Side-chain substitutions in a minibinder against an anti-anti-sigma factor

The target was an anti-anti-sigma factor from Actinomycetes, or possibly one domain of it: METGPGTVRLHVTGDLDYETTEELVGAVRPRLTGRPAPDDLHLDFAALSTCDSTGLSGLLLIHRLAGARGTRLHLDNRPRFLERFLEITGTLEHLTAPPGEEPPGQAEDPERQPGAV

The starting design was a three-helix minibinder of 72 residues: SIEEERKLKKYFKDFAKEVYPNNPEELKKLKKKLEKMLKAIEEDYPDDDEIVKKFAKEFIKFQIEYIEKKLQ

Here is the predicted structure of the unmutated complex.
Amino acid sequence: METGPGTVRLHVTGDLDYETTEELVGAVRPRLTGRPAPDDLHLDFAALSTCDSTGLSGLLLIHRLAGARGTRLHLDNRPRFLERFLEITGTLEHLTAPPGEEPPGQAEDPERQPGAV
Amino acid sequence: SIEEERKLKKYFKDFAKEVYPNNPEELKKLKKKLEKMLKAIEEDYPDDDEIVKKFAKEFIKFQIEYIEKKLQ
Repeated sequence: METGPGTVRLHVTGDLDYETTEELVGAVRPRLTGRPAPDDLHLDFAALSTCDSTGLSGLLLIHRLAGARGTRLHLDNRPRFLERFLEITGTLEHLTAPPGEEPPGQAEDPERQPGAV
Repeated sequence: SIEEERKLKKYFKDFAKEVYPNNPEELKKLKKKLEKMLKAIEEDYPDDDEIVKKFAKEFIKFQIEYIEKKLQ
């Protein structure tokens, strides 16, 4: 898919796990640290087959990197298993919330779910 | 496996350094929240896929272990 100056799109296919997460983070980090920072980063999960705890840790890191630059992170086309994984771990709202507050580093709890706890 | 655990530990440390508080009181609150979440998974999500719940438990448990080590 096309990448514009204010929008970066990456397709995440197959497995997102301990073997592959570093590859995704490595592809994303230079896009987020370059100048200018993109307005939007889209990760497209339509072809995602699995996501384990390491994969989730990678998504949380990407969310923090994007937030540090004011880049909006979009987790597009989430399969049901991924939606449920994010809900059960309490990370869905954090990963999908619009950037409203300045990120003070550790302000967002990746397990935070206001109604759950 | 042992290799999978080593890679998870390494990657998780890098993630945790960027997102977790260093304040011990905040870490204790986070650990308590995670412990409640871990205990409640089977009661709160009885109909969800077992493999998805397995991965969720692994993630939460690993966070608890990481925090326990930081608090020592």

The site was mostly helical. In the starting model, binder helix 1 ran from target Y18 past T54 and S57 to L60 and R64. Helices 2 and 3 covered a largely hydrophobic patch that included target L56, F81, F85, I88 and T89, with R84 at its edge.

All structures and outcomes here come from computation, and no affinity was measured. Each trial was built on and compared with the current lead, the best design up to that point.

1. F59L greatly underperformed the starting design in silico. Binder F59, on helix 3, had rested against target L56, L60 and T89, and with leucine there the complex could not be modelled reliably. Leucine is hydrophobic too, but it is smaller and lacks a flat ring, so it probably filled this space poorly.

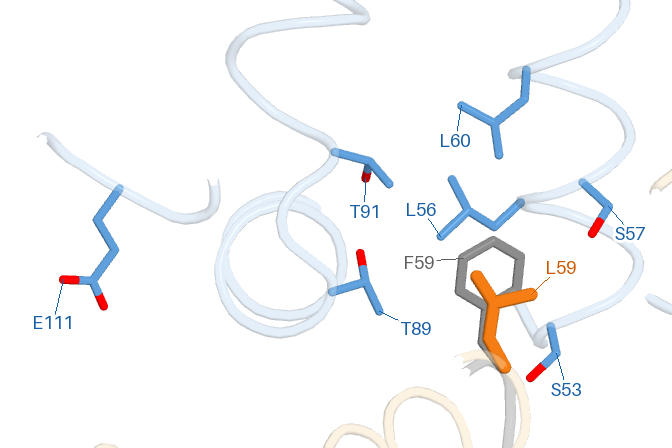
F59L is shown near target L56, L60 and T89, with the old side chain gray, the new one orange and target residues blue. Dashes in these pictures mark polar contacts in a single prediction; the text counts only contacts that most of the models share.

2. E18W+K53V+F59I had a strongly negative predicted effect. Binder E18, on helix 1, had lain against target R64, while K53, on helix 3, only grazed target I88. No dependable binding mode emerged. Losing the F59 ring again was a plausible cause, although the three substitutions could not be judged separately.

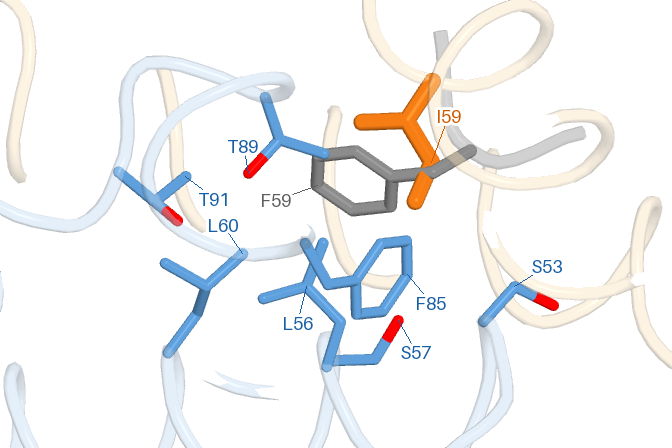
F59I is shown among target L56, L60, F85 and T89.

3. F59M was far inferior by the score. Methionine is flexible and often adapts to hydrophobic pockets, yet this variant found no convincing placement on the target. As with leucine, the result suggested that the surface around target L56 and L60 needed a particular shape as well as nonpolar character.

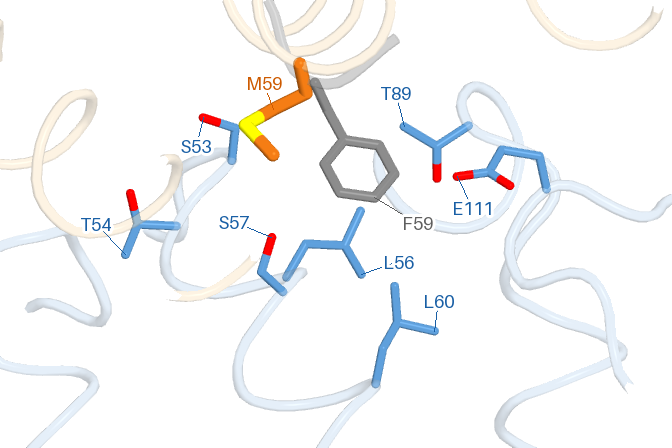
F59M is overlaid on the starting pose beside target L56, L60 and T89.

4. With V52A+A56E+F59Y, the modelled interface deteriorated sharply, leaving the binder's position uncertain. On helix 3, V52 had contacted target F81 and F85, and A56 had fitted against target F85 and I88. The substitutions removed nonpolar bulk and brought a charge and a hydroxyl to a hydrophobic face, and any of these changes could have been costly. The starting design remained the current lead.

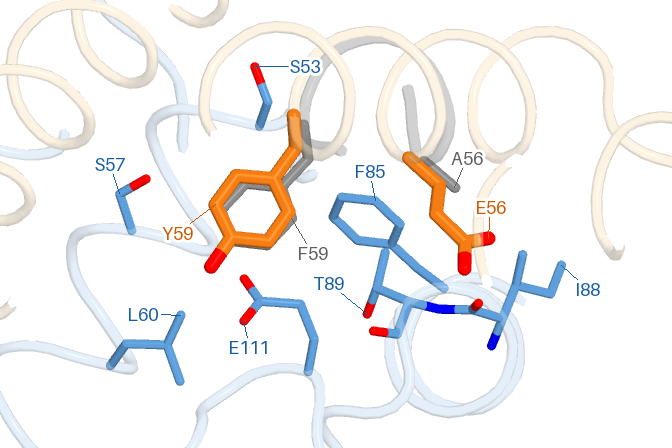
F59Y and A56E are overlaid on the starting pose near target L60, F85, I88 and T89.

5. E4K+D48E+Q63R was expected to enhance affinity greatly. On helix 1, K4 kept the contact with target Y18 and added a salt bridge to target D52, which the old glutamate may have repelled. In a binder loop, the longer E48 gave up target I88 but paired with target R80 as well as R84. On helix 3, Q63 had had no stable partner, whereas R63 hydrogen-bonded to the target backbone at T89, A116 and V117. Binder F15 and Y20 also gained contacts with target V117. No single substitution could be credited, and all three were carried forward in the current lead.

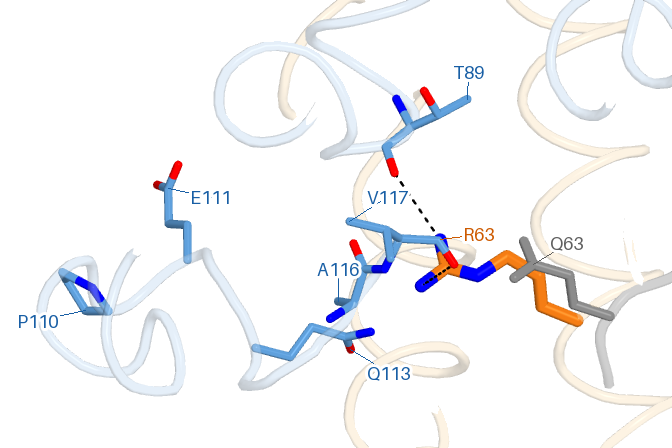
Q63R is shown with target T89, A116 and V117.

6. L8M underperformed the current lead in silico. Both side chains at this helix 1 position touched target S53 and T54, so the local contacts did not explain the difference. Elsewhere, binder Y11 lost target V25, and binder R63 lost its hydrogen bond to target A116, perhaps because methionine seated the helix differently.

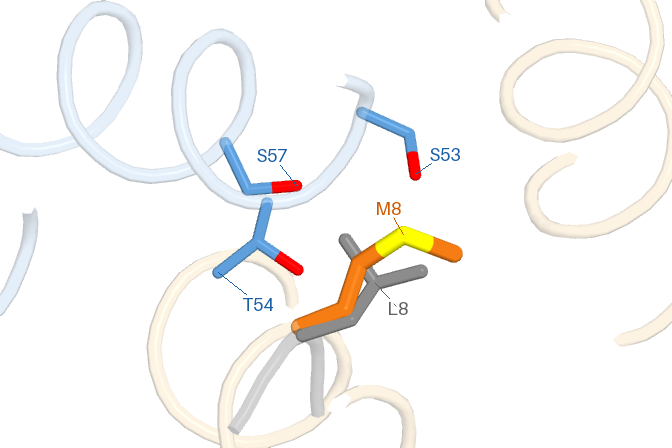
L8M is shown beside target S53, T54 and S57.

7. For L30A, the predicted effect was strongly negative. This helix 2 residue hardly reached target A116 before or after, yet the binder shifted on the target. Binder Y11 left target T21 and E22 for L61, while binder F15 picked up target T91 and binder F55 picked up target S53. Leucine may have supported the binder's own helical packing, which would let it shape the interface indirectly.

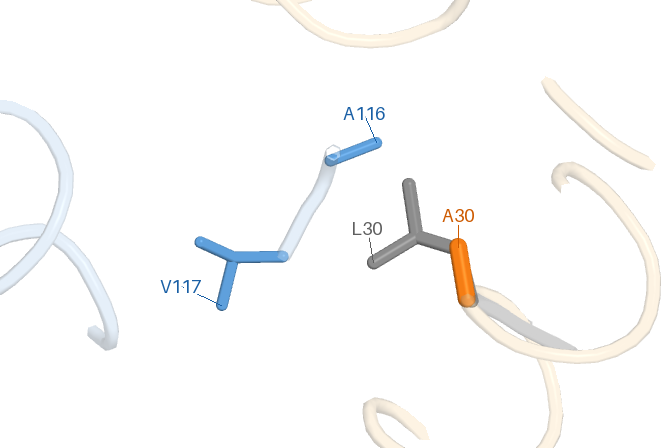
L30A is shown near target A116 and V117, with the old binder overlaid on the new pose.

8. V19L was expected to reduce affinity substantially. On helix 1, valine had only brushed target V117, while the larger leucine reached target H94. Binder Y11 and D14 gained contact with target L61, but F15 and Y20 lost their hold on target V117, and R63 lost its hydrogen bond to target T89. The added bulk may have displaced the target's C-terminal end.

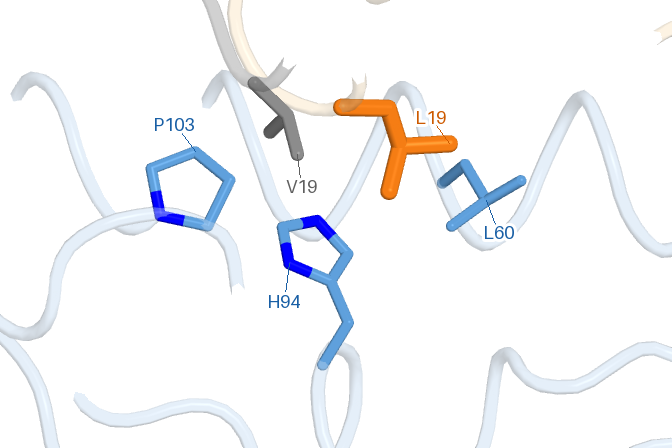
V19L is shown near target L60, H94 and P103, with the old binder overlaid on the new pose.

9. K33L+F55V+F59L proved far inferior by the score and yielded no trustworthy complex. Binder K33, on helix 2, had been peripheral. On helix 3, however, F55 had covered target C51, D52 and F85, and F59 had met target S53, L56, L60 and T89. Shrinking both rings probably hollowed out the interface, though F59L alone had been enough for a similar result in trial 1.

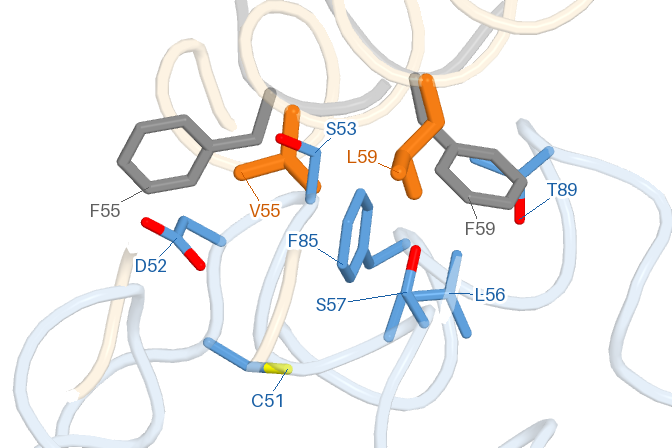
F59L and F55V are overlaid on the earlier pose near target C51, D52, L56, F85 and T89.

10. Y20S made the modelled interface deteriorate severely. Binder Y20, in the loop after helix 1, had hydrogen-bonded to the backbone of target V117, and the variant could not be placed with any certainty. Serine also has a hydroxyl, but it presumably lacked the reach and packing surface of the tyrosine ring.

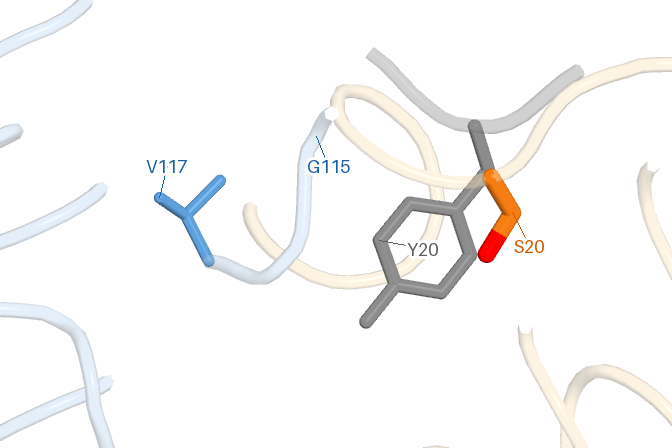
Y20S is overlaid on the earlier pose beside target G115 and V117.

11. D14E+F15I+E58R underperformed by a wide margin in silico, and its binding mode was unresolved. Binder D14 and E58 had made only glancing contact with target R64 and S53, respectively. F15, on helix 1, had nestled against target L60, H94 and V117. Replacing that ring with a branched side chain was a likely cause, but this trial could not establish it.

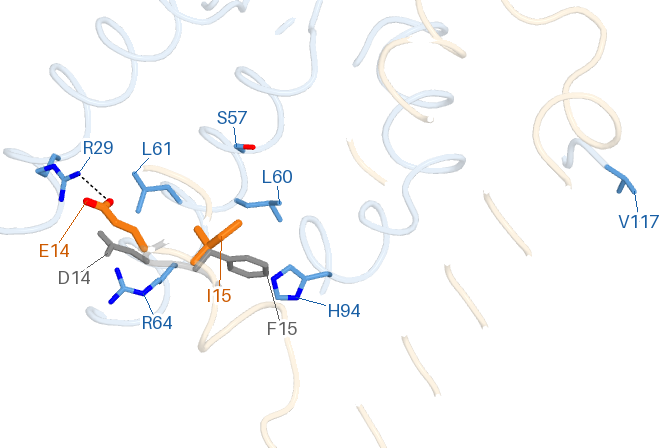
F15I and D14E are shown with target R29, L60, L61, R64, H94 and V117.

12. D14E alone outperformed the current lead in silico. Where aspartate had scarcely reached target R64, glutamate, one methylene longer, formed a salt bridge with target R29 and lay against L61, while its backbone hydrogen-bonded to R64. Binder F15 also gained target L61. These additions apparently outweighed the contacts lost between binder E18 and target R64, and between binder R63 and target A116. D14E was carried forward, and its result pointed to F15I, E58R or the combination as the problem in trial 11.

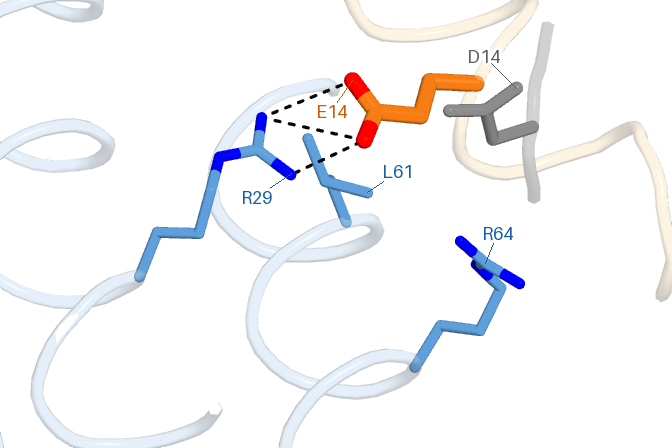
D14E is shown with target R29, L61 and R64.

13. F55Y had a negative predicted effect. Tyrosine kept the same target neighbors, C51, D52 and F85, but binder F59 lost target S57, and binder R63 lost its hydrogen bond to target T89. The added hydroxyl found no hydrogen-bond partner on the target and may have nudged helix 3.

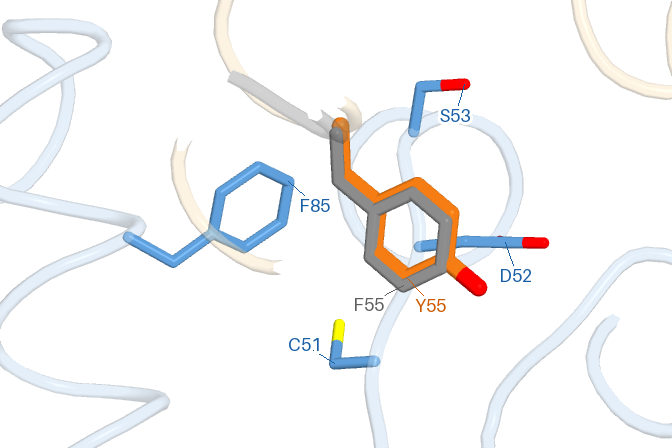
F55Y is shown beside target C51, D52, S53 and F85.

14. Y20M+I41V+F59L was expected to reduce affinity greatly, and no credible arrangement of the complex was found. Y20M removed the hydroxyl suited to bonding with the backbone of target V117, and I41V shortened a helix 2 side chain that had touched target I88. Because the already unfavorable F59L came with them, their own effects remained unknown.

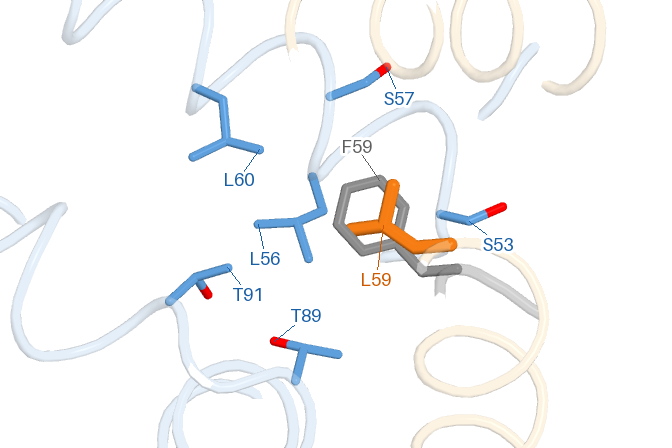
F59L is overlaid on the earlier pose among target S53, L56, S57, L60 and T89.

15. With F15Y, the modelled interface improved. The ring retained target L60, L61 and V117 and also met R64, and the tyrosine hydrogen-bonded to target H94. Binder F12 gained target L60 and binder E14 added a salt bridge to target R64, although binder Y11 lost a hydrogen bond to the backbone of target E22. In contrast to F55Y, the new hydroxyl had a polar partner, which may explain the opposite outcomes. F15Y joined the current lead.

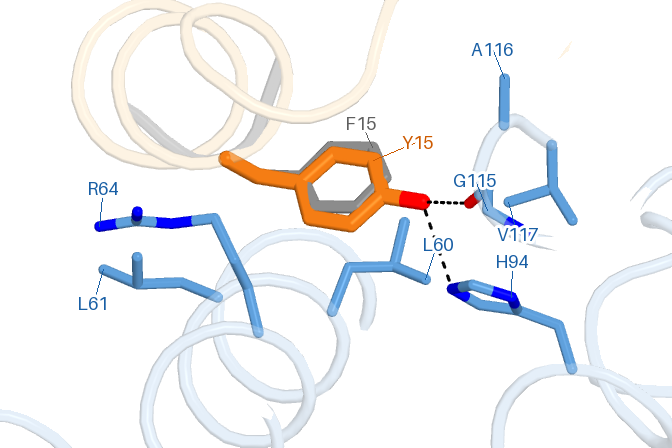
F15Y is shown with target L60, L61, R64, H94 and V117.

16. Y11I+Y15N+E18Q was far inferior by the score and gave no well-defined complex. Binder Y11 had spanned target T21, E22, V25, T54 and S57, and Y15 had covered the patch around target L60 and H94, while E18 by then only skimmed target R64. Removing both rings probably stripped helix 1 of much of its packing, though no substitution was tested alone.

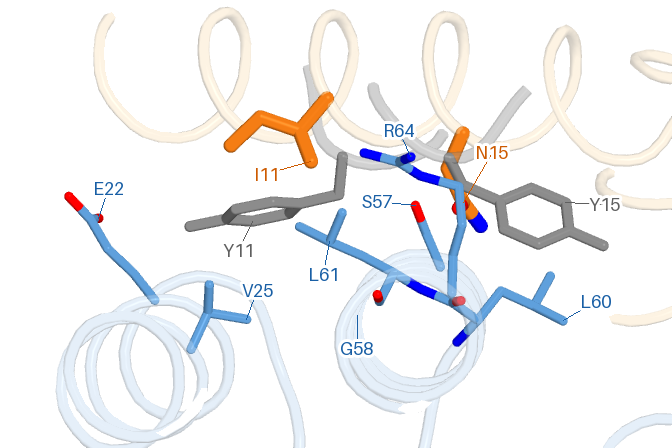
Y15N and Y11I are overlaid on the earlier pose near target E22, V25, S57, L60, L61 and R64.

The best design overall came from trial 15 and carried E4K+D14E+F15Y+D48E+Q63R. It far outperformed the starting design in silico, and its interface was predicted with confidence.

Its sequence was: SIEKERKLKKYFKEYAKEVYPNNPEELKKLKKKLEKMLKAIEEDYPDEDEIVKKFAKEFIKFRIEYIEKKLQ

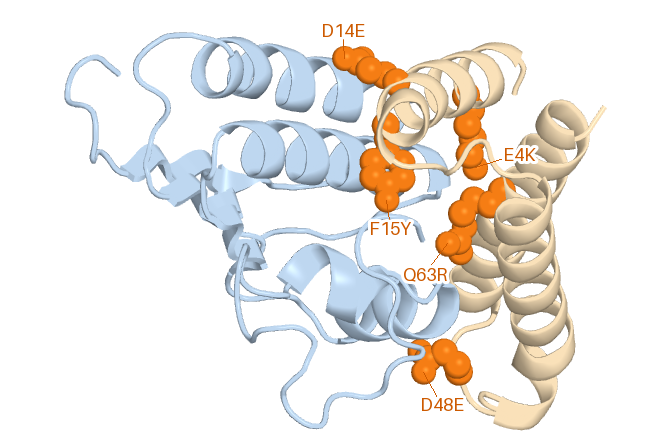
The whole final complex is shown with the target pale blue, the binder pale orange and the side chains that differ from the start as orange spheres.

For this target, the predictions favor a binder with an aromatic center. They favor phenylalanine at binder position 59, against target L56, L60 and T89, and at 55, against target C51, D52 and F85. Tyrosine suits position 15, where it can hydrogen-bond to target H94, and position 20, beside target V117. Binder Y11 also covers a broad surface, and nonpolar I41, V52 and A56 meet the patch around target F85 and I88, although these four were only changed in combinations.

Around that center, the predictions favor long charged side chains: glutamate at binder position 14 for target R29 and R64, glutamate at 48 for target R80 and R84, lysine at 4 near target Y18 and D52, and arginine at 63 for the backbone of target T89. The last three are supported only as a group, and the K4 salt bridge was absent from the final model.

The changes to avoid, by the same predictions, are replacing the binder's interface rings with smaller or nonaromatic side chains, adding a hydroxyl at 55, and putting methionine at 8. Binder V19 and L30 are also best kept, since leucine at 19 and alanine at 30 each carried a large predicted cost even though the original residues had made little contact with the target.